A tyrosine stands out from a helix of the target, a peptidase from Nitrososphaerota, with leucine and phenylalanine close by and a glutamate one turn along. The starting design, a 90-residue helical minibinder, lays its first and fourth helices against this site.

Target sequence: MIRRLILSSKHIDELKRFTIDSLPQESCALLLGDINGDDIVVSRIISTKNADKSKTTFSIEPNELFEVYKDAENSGLDIVGIFHSHPAPAKPSTIDIKYMKINPIPWLILSTTNNELIVFLYDNIIRQLELVIN

Starting binder: SLEDFKIWVRLFISVKKMTPEQLEKVFNRSYDLLLKKDPSLKKSMDESRAEFEGALGNLKKAKIALFGFLAKNGADSPQDLYKIVQEVLQ

Modelled complex:
């Protein structure tokens, strides 16, 4: 049973910087890494590019995802989570929950209104994981 | 769309776990489906087939070639591709 999501402080700083640079738009990123027992260990952050500067940011085109696939396969990494920001409390939306049920991987959410950073996983219910920052 | 994105993430995760037999089944079934939907893709898809067949001796390269084929030629058909993957992996 997965219990913890582990990132470095450098990863957290990258995600927060990316979020600030994306405002007022919501930001998203893919978390690449490995599963080690009950822990998910993040090794790399893949941020979406803003092709039009005005777009809402939770879409990665298939060709962009293919480039991530090549890098992940050559490095031995997997997609182990998704990060995105909310201009609301750090909780999954109804749409997020629907997505989480299809892909039961960690969903790391940063609230831009109260700076909460919380990670969730769908495992028959929505449960909160422990966030460990090294 | 957000629905398409979640399917592509699922396809990504699925392809990384496939055996060589599963890769071939998914490639062949996806090729037939996409060609039927848009025959004008044949030239592009035949180039991808040559790349995939040339990679069959190396599992990592075969996975990359399959996902590249799906992304390049199936960008508008993620749900149909996912049905094929589900059938092969069941």
């Amino acid at each position: 049973m997965i219990r913890r999501l582990i990132l470095s402080s450098k990863h957290i700083d990258e995600l927060k910087r990316f979020t600030i640079d994306s405002l007022p738009q919501e930001s998203c990123a893919l978390l690449l890494g490995d599963i080690n027992g009950d822990d998910i260990v993040v090794s790399r952050i893949i941020s979406t590019k803003n092709a039009d500067k005005s777009k809402t940011t939770f879409s990665i085109e298939p060709n962009e995802l293919f480039e991530v696939y090549k890098d992940a396969e050559n490095s031995g990494l997997d997609i182990v989570g998704i990060f995105h920001s909310h201009p609301a409390p750090a909780k999954p939306s109804t749409i997020d929950i629907k997505y989480m049920k299809i892909n039961p991987i960690p969903w790391l959410i940063l609230s831009t209104t109260n700076n909460e950073l919380i990670v969730f996983l769908y495992d028959n219910i929505i449960r909160q994981l422990e966030l460990v920052i090294n | 769309s957000l629905e398409d994105f979640k399917i592509w993430v699922r396809l990504f995760i699925s392809v990384k776990k496939m055996t060589p037999e599963q890769l071939e089944k998914v490639f062949n079934r996806s090729y037939d489906l996409l060609l039927k939907k848009d025959p004008s893709l044949k030239k592009s898809m035949d180039e991808s087939r040559a790349e995939f067949e040339g990679a069959l001796g190396n599992l990592k390269k075969a996975k990359i070639a399959l996902f590249g084929f799906l992304a390049k030629n199936g960008a508008d058909s993620p749900q149909d591709l996912y049905k094929i993957v589900q059938e092969v992996l069941q």

That tyrosine is the target's Y69. The structures and binding outcomes here are computational estimates, and none has been measured. In each round, a script makes substitutions in the current lead, the best binder so far.

## Round 1: L2I+F5M+K60L+A71R

What happens with L2I+F5M+K60L+A71R, spread over helices 1 and 4?

Result: Predicted affinity is far lower, and the starting design stays. Originally, binder L2 grazes target F58 and I95, F5 rests on target F58, I60 and I82, K60 meets target E73, and A71 meets target P62. The variant cannot be placed reliably on the target, so its contacts are unknown and no single substitution can be blamed.

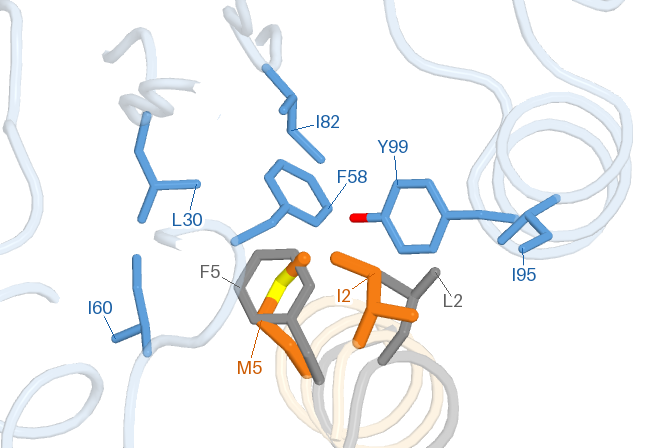
F5M and L2I are overlaid on the earlier pose near target F58, I60 and I82, with old side chains gray, new ones orange and target residues blue. Throughout, dashed lines are the polar contacts of just the one model drawn; the description keeps to bonds found in a majority of the models.

## Round 2: R10Y

How does R10Y, a swap from charged to aromatic in helix 1, fare?

Result: It is predicted to boost binding and becomes the current lead. The arginine only brushes target I102, N103 and P104, whereas tyrosine lies against I102 and hydrogen-bonds to N103 through a backbone contact. Binder L2, I13 and A75 also pick up target H84, I79 and P62, respectively. A flat ring plausibly covers the greasy isoleucine better than a flexible, charged chain.

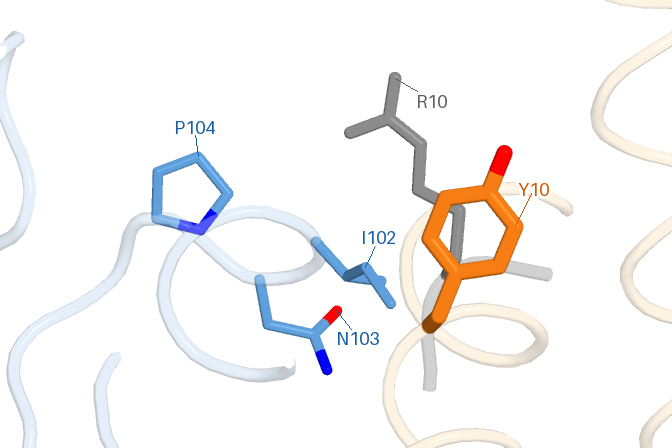
R10Y is shown beside target I102, N103 and P104.

## Round 3: F67H

What does F67H do in helix 4?

Result: It is predicted to diminish binding sharply and is dropped. Phenylalanine touches target L65, F66 and Y69, while histidine reaches only F66 and Y69. Binder F12 also trades target V68 and I79 for F66. The smaller, more polar ring is probably a poor match for this hydrophobic face.

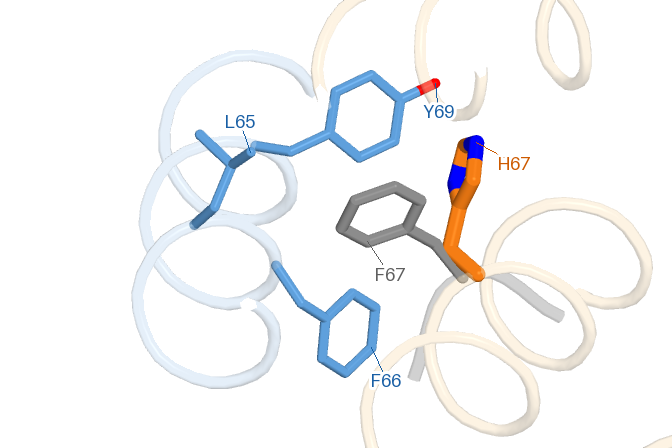
F67H is shown with target L65, F66 and Y69.

## Round 4: V15I

What comes of V15I, which adds one carbon in helix 1?

Result: Predicted affinity is lower, so valine stays. Both side chains rest on target Y69, and the contacts do not explain the difference.

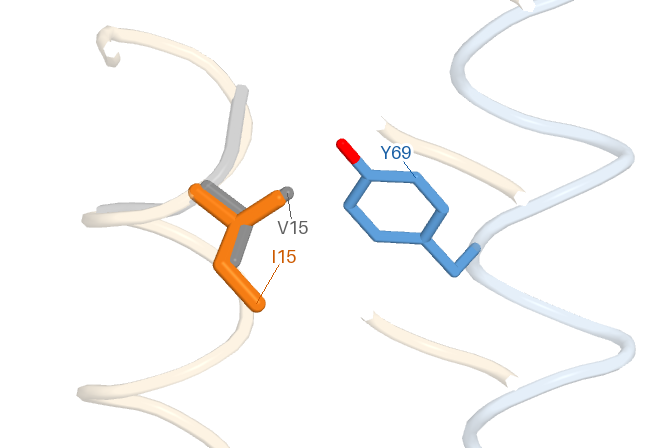
V15I is shown next to target Y69.

## Round 5: W8I+V15I

And how does the helix 1 pair W8I+V15I perform?

Result: Predicted affinity is much lower, and the current lead holds. Binder W8 spans target P62 and L65, while isoleucine meets F58 and L65. Binder I15 now scarcely reaches target Y69, and V9 and I13 leave target I79. The drop exceeds that of V15I alone, suggesting that isoleucine cannot stand in for tryptophan's broad ring.

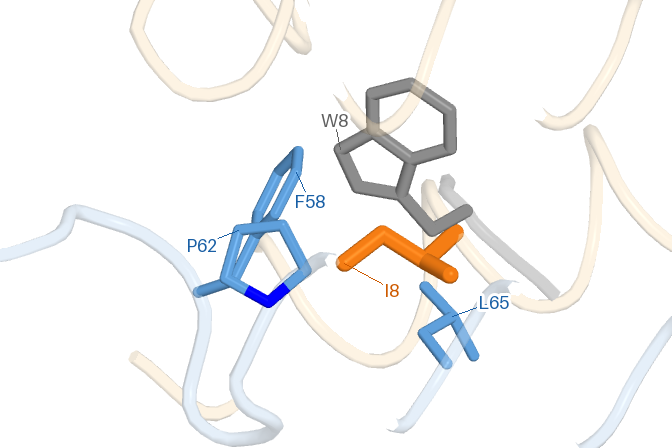
W8I is shown among target F58, P62 and L65.

## Round 6: L2M+W8I

What follows from L2M+W8I, both in helix 1?

Result: The pair is predicted to diminish binding greatly and is set aside. Methionine keeps leucine's contacts with target C28 and H84. Binder I8 again takes target F58 in place of P62, F12 loses target L65, and Y10 loses its hydrogen bond to target N103. The recurring pattern casts suspicion on W8I, though it is not tested alone.

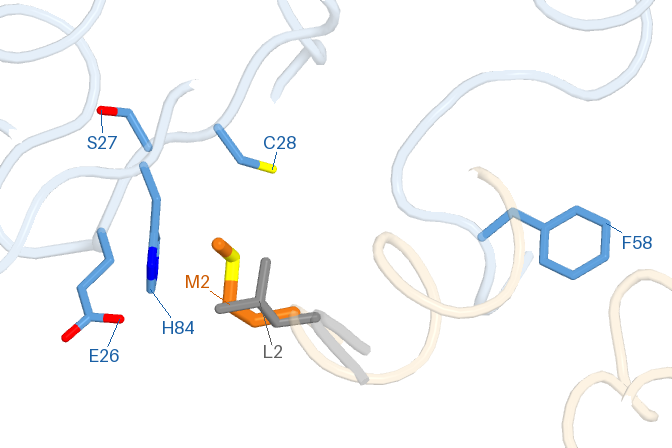
L2M is shown near target C28, F58 and H84.

## Round 7: S1N+L2H+E3I+F12T

How does the binder respond to S1N+L2H+E3I+F12T, at its N-terminus and along helix 1?

Result: Predicted affinity is far lower, and nothing is kept. Position 1 still only skims the target, binder H2 keeps target H84 but loses C28, and I3 keeps target Y99 but loses I95. Binder F12 reaches target L65, V68, Y69 and I79, while threonine retains just Y69 and I79. A small polar residue may leave this hydrophobic pocket underfilled, but the other substitutions could also contribute.

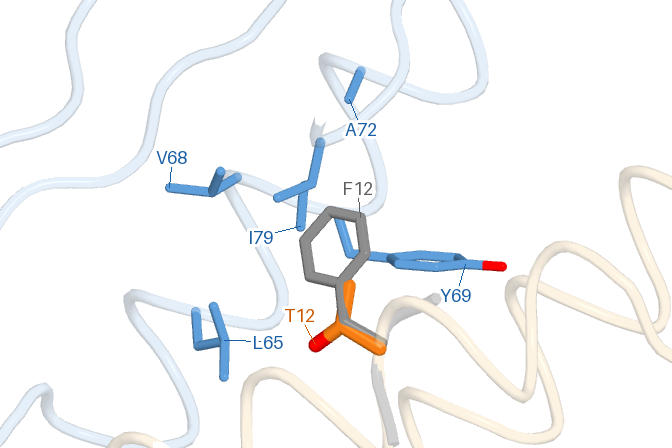
F12T is shown with target L65, V68, Y69 and I79.

## Round 8: S1A+Y10R+F12Y+Q79F

What about S1A+Y10R+F12Y+Q79F, reaching from the N-terminus to helix 5?

Result: This set is predicted to diminish binding steeply and is discarded. Y10R undoes round 2, keeping contact with target I102 but giving up the bond to N103. Binder Y12 loses target V68, and its hydroxyl may be awkward among nonpolar neighbours. Binder positions 1 and 79 have little contact before or after. The reversal is a likely contributor, leaving the cost of F12Y uncertain.

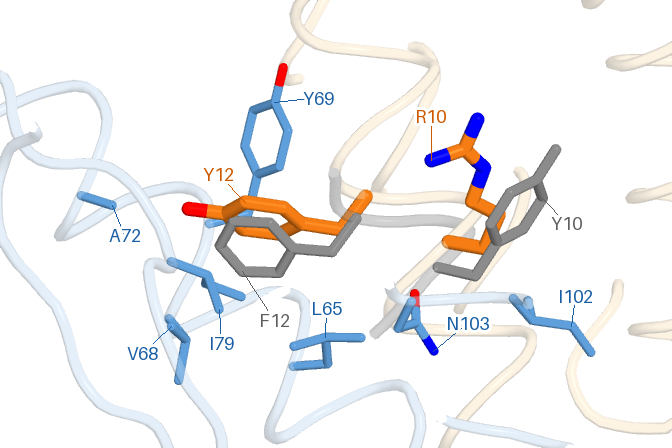
F12Y and Y10R are shown with target L65, V68, Y69, I102 and N103.

## Round 9: K6F+V9I

What is the effect of K6F+V9I, a turn apart on helix 1?

Result: Predicted affinity is higher, and both substitutions enter the current lead. Binder F6 gives up lysine's salt bridge to target D96 but keeps Y99, W107 and the backbone hydrogen bond with N103. Binder I9 retains target I79 and I82 and exchanges N103 for L30. Binder E3 gains a salt bridge to target K98 and a hydrogen bond to Y99. More nonpolar bulk seems to suit this aromatic and aliphatic patch, though the credit cannot be divided.

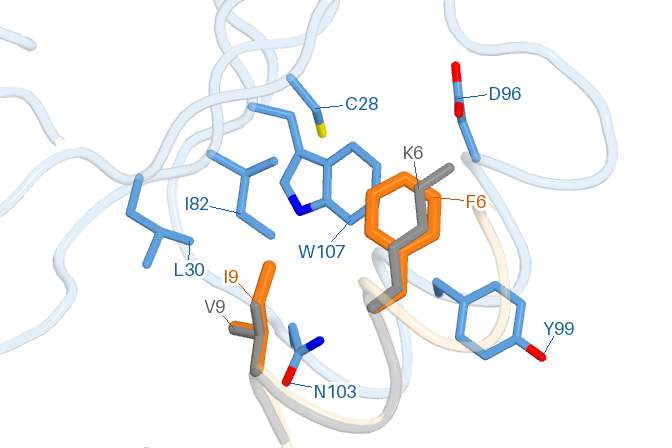
K6F and V9I are shown with target L30, I82, D96, Y99 and W107.

## Round 10: G68S

What happens when G68S adds a small side chain to helix 4?

Result: Predicted affinity is lower, so glycine remains. Serine presses on target F66, which glycine hardly reaches, while binder F12 loses target A72 and I13 loses target I79. Even a small addition here may nudge the binder out of position, so a new contact need not be a gain.

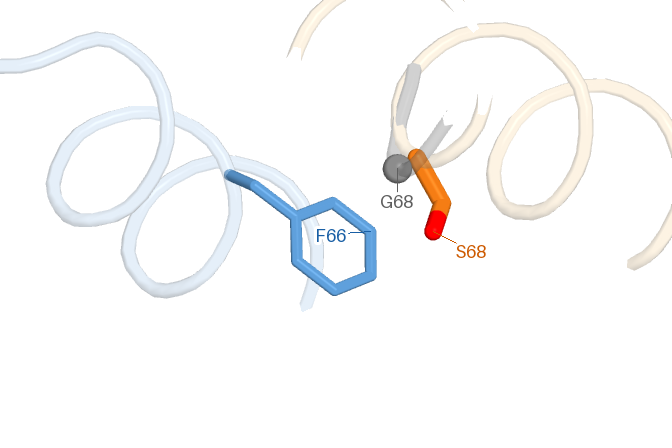
G68S is shown beside target F66.

## Round 11: T19D

How does T19D, in the loop after helix 1, turn out?

Result: Predicted affinity is essentially unchanged, and the current lead stands. Neither residue has a lasting contact with the target. Binder I13 loses target I79 here too, so that contact appears dispensable.

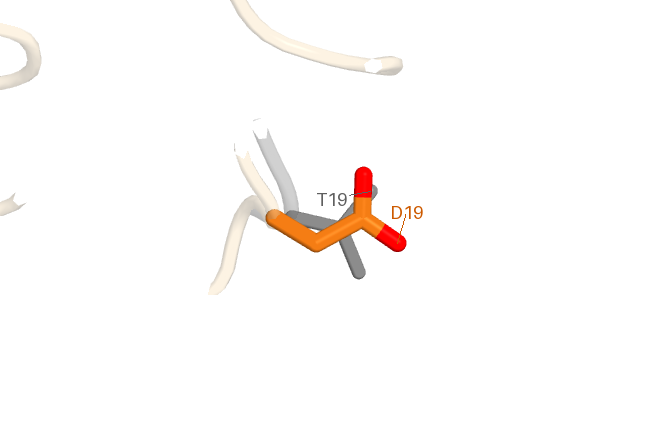
T19D is shown with no target residue close enough to draw.

## Round 12: S1K+W8I+Y10S+I64Y

What does S1K+W8I+Y10S+I64Y do across the N-terminus and helices 1 and 4?

Result: It is predicted to diminish binding heavily and is not adopted. Binder position 1 loses a hydrogen bond between its backbone and that of target F58. Binder I8 still touches target L65, and S10 touches target I102 and bonds to N103. Binder Y64 gains a hydrogen bond to target N74 but loses F66. Removing the large rings at binder positions 8 and 10 may outweigh the new bonds, though no cause is isolated.

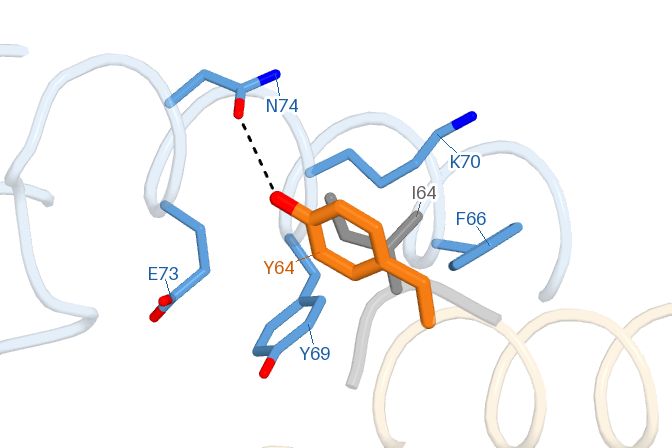
I64Y is shown with target F66, Y69, K70, E73 and N74.

## Round 13: F5L+K60S+A71S+Q79L

Where does F5L+K60S+A71S+Q79L, in helices 1, 4 and 5, leave the design?

Result: Predicted affinity is about level, and the current lead is retained. Binder F5 contacts target C28, L30 and I60, while leucine contacts T48 and I60. Binder S60 stays against target E73 and hydrogen-bonds to it. Binder positions 71 and 79 remain marginal. The substitutions are either individually mild or cancel out.

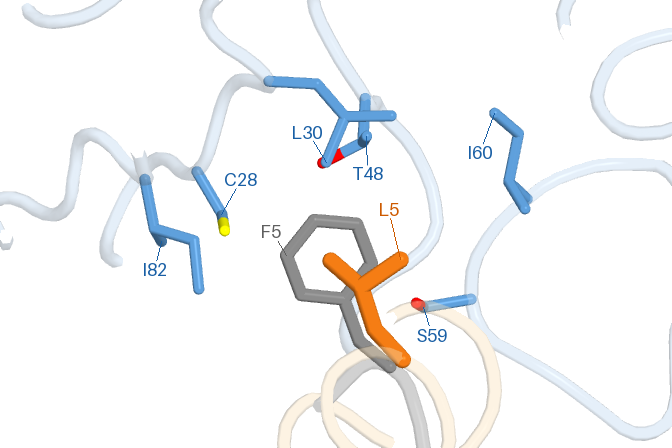
F5L is shown with target C28, L30, T48 and I60.

## Round 14: F5L

What does F5L do by itself in helix 1?

Result: Predicted affinity barely moves, and phenylalanine stays. Leucine keeps target C28 but loses L30 and I60, while binder F6 picks up target I82. Position 5 apparently accepts a somewhat smaller hydrophobic residue, perhaps because its neighbour compensates.

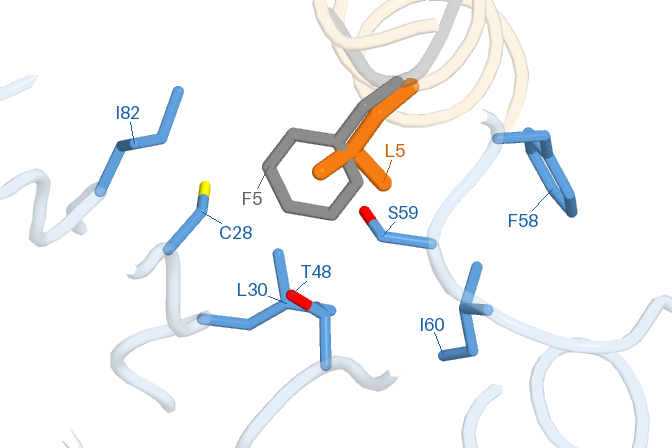
F5L is shown near target C28, L30, I60 and I82.

## Round 15: F67R

How does F67R, a positive charge in helix 4, fare?

Result: It is predicted to diminish binding and is left behind. Arginine keeps target F66 and Y69, adding a hydrogen bond to Y69 and a salt bridge to E73. However, it loses target L65, as does binder W8, and binder F12 leaves target V68 and A72. Like histidine, arginine may be too polar for this face, even with partners available.

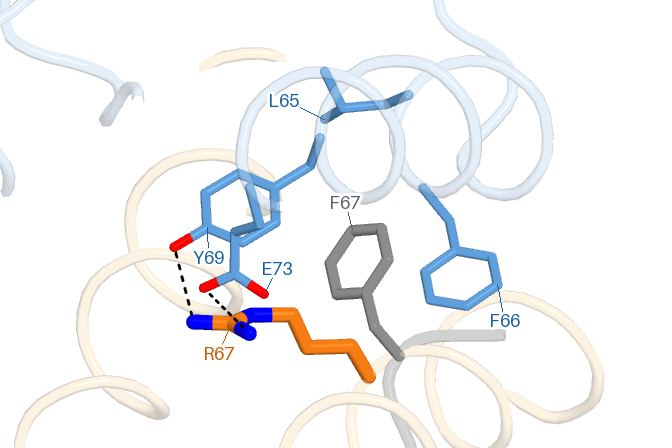
F67R is shown with target L65, F66, Y69 and E73.

## Round 16: F6Y+I13E+E24D+F67M

What comes of F6Y+I13E+E24D+F67M, in helices 1, 2 and 4?

Result: The combination is predicted to boost binding and becomes the current lead. Binder Y6 keeps phenylalanine's contacts and adds target I82. Binder E13 replaces isoleucine's contact with target I79 by resting on Y69 and hydrogen-bonding to it. Binder position 24 stays clear of the target. Binder M67 holds target F66 and Y69 without L65, just as histidine and arginine do, which suggests that their polarity matters more than that lost contact. No substitution can claim the gain alone.

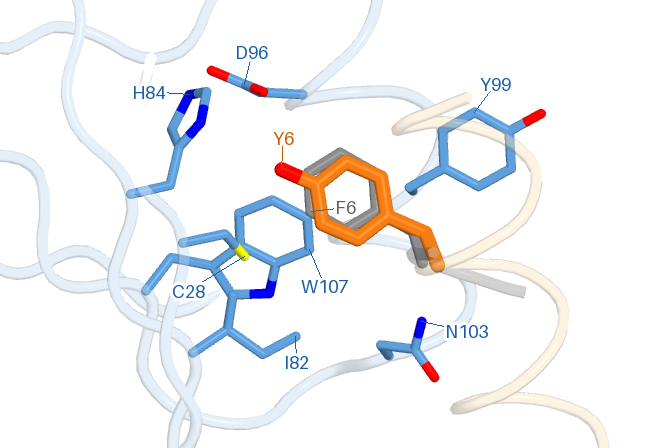
F6Y is shown with target I82, Y99, N103 and W107.

## Round 17: I7V+F12H

What is the outcome of I7V+F12H in helix 1?

Result: Predicted affinity is lower, and neither is kept. Binder V7 still touches target Y99, and H12 keeps phenylalanine's contacts with target L65, F66 and Y69. Binder K16 loses its salt bridge to target D78. Histidine's polarity may suit the pocket poorly, but the shorter valine could share the blame.

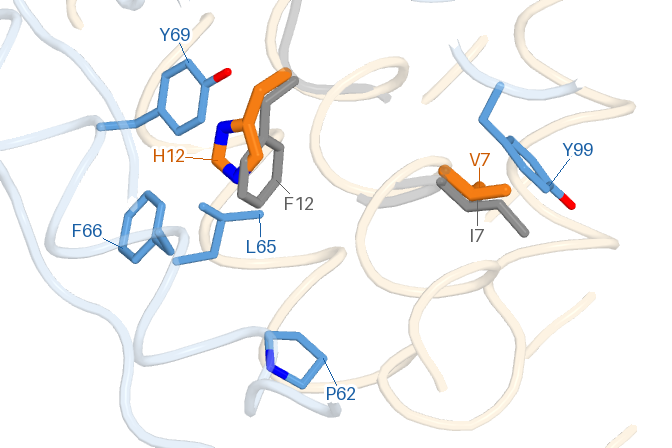
F12H and I7V are shown with target L65, F66, Y69 and Y99.

## The final design

The best design is the one from round 16, carrying K6Y+V9I+R10Y+I13E+E24D+F67M relative to the start. Its predicted affinity is far higher than the starting binder's, and its interface is modelled with confidence.

Final binder: SLEDFYIWIYLFESVKKMTPEQLDKVFNRSYDLLLKKDPSLKKSMDESRAEFEGALGNLKKAKIALMGFLAKNGADSPQDLYKIVQEVLQ

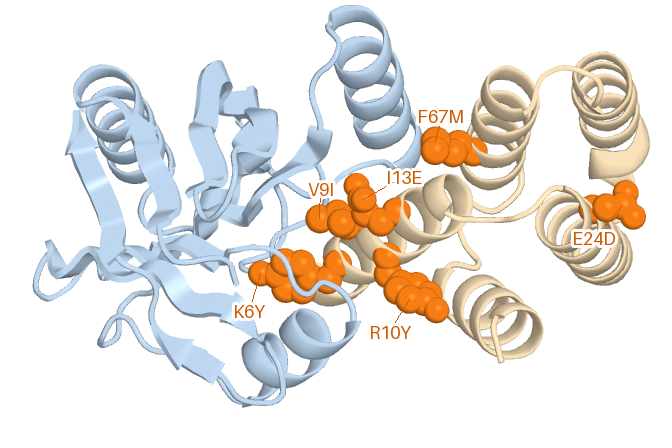
The final complex is shown with the target pale blue, the binder pale orange and side chains that differ from the start as orange spheres.

## What the target wants

The predictions favor hydrophobic cover over two target patches. Around target P62, L65, F66 and Y69, they favor tryptophan at binder position 8, phenylalanine at 12, and phenylalanine or methionine at 67. Around target I82, Y99, I102, N103 and W107, they favor aromatic rings at binder positions 6 and 10, with isoleucine at 9. Binder position 5 accepts phenylalanine or leucine. Polar residues fit along the rim, where binder E13 bonds to target Y69, and binder K16 and K60 pair with target D78 and E73.

The predictions argue against histidine or arginine at binder position 67, isoleucine at 15 and serine at 68. Shrinking W8 or making F12 more polar also looks unfavorable, although those changes appear only in combinations. Of the retained substitutions, only R10Y is predicted to boost binding in a test of its own.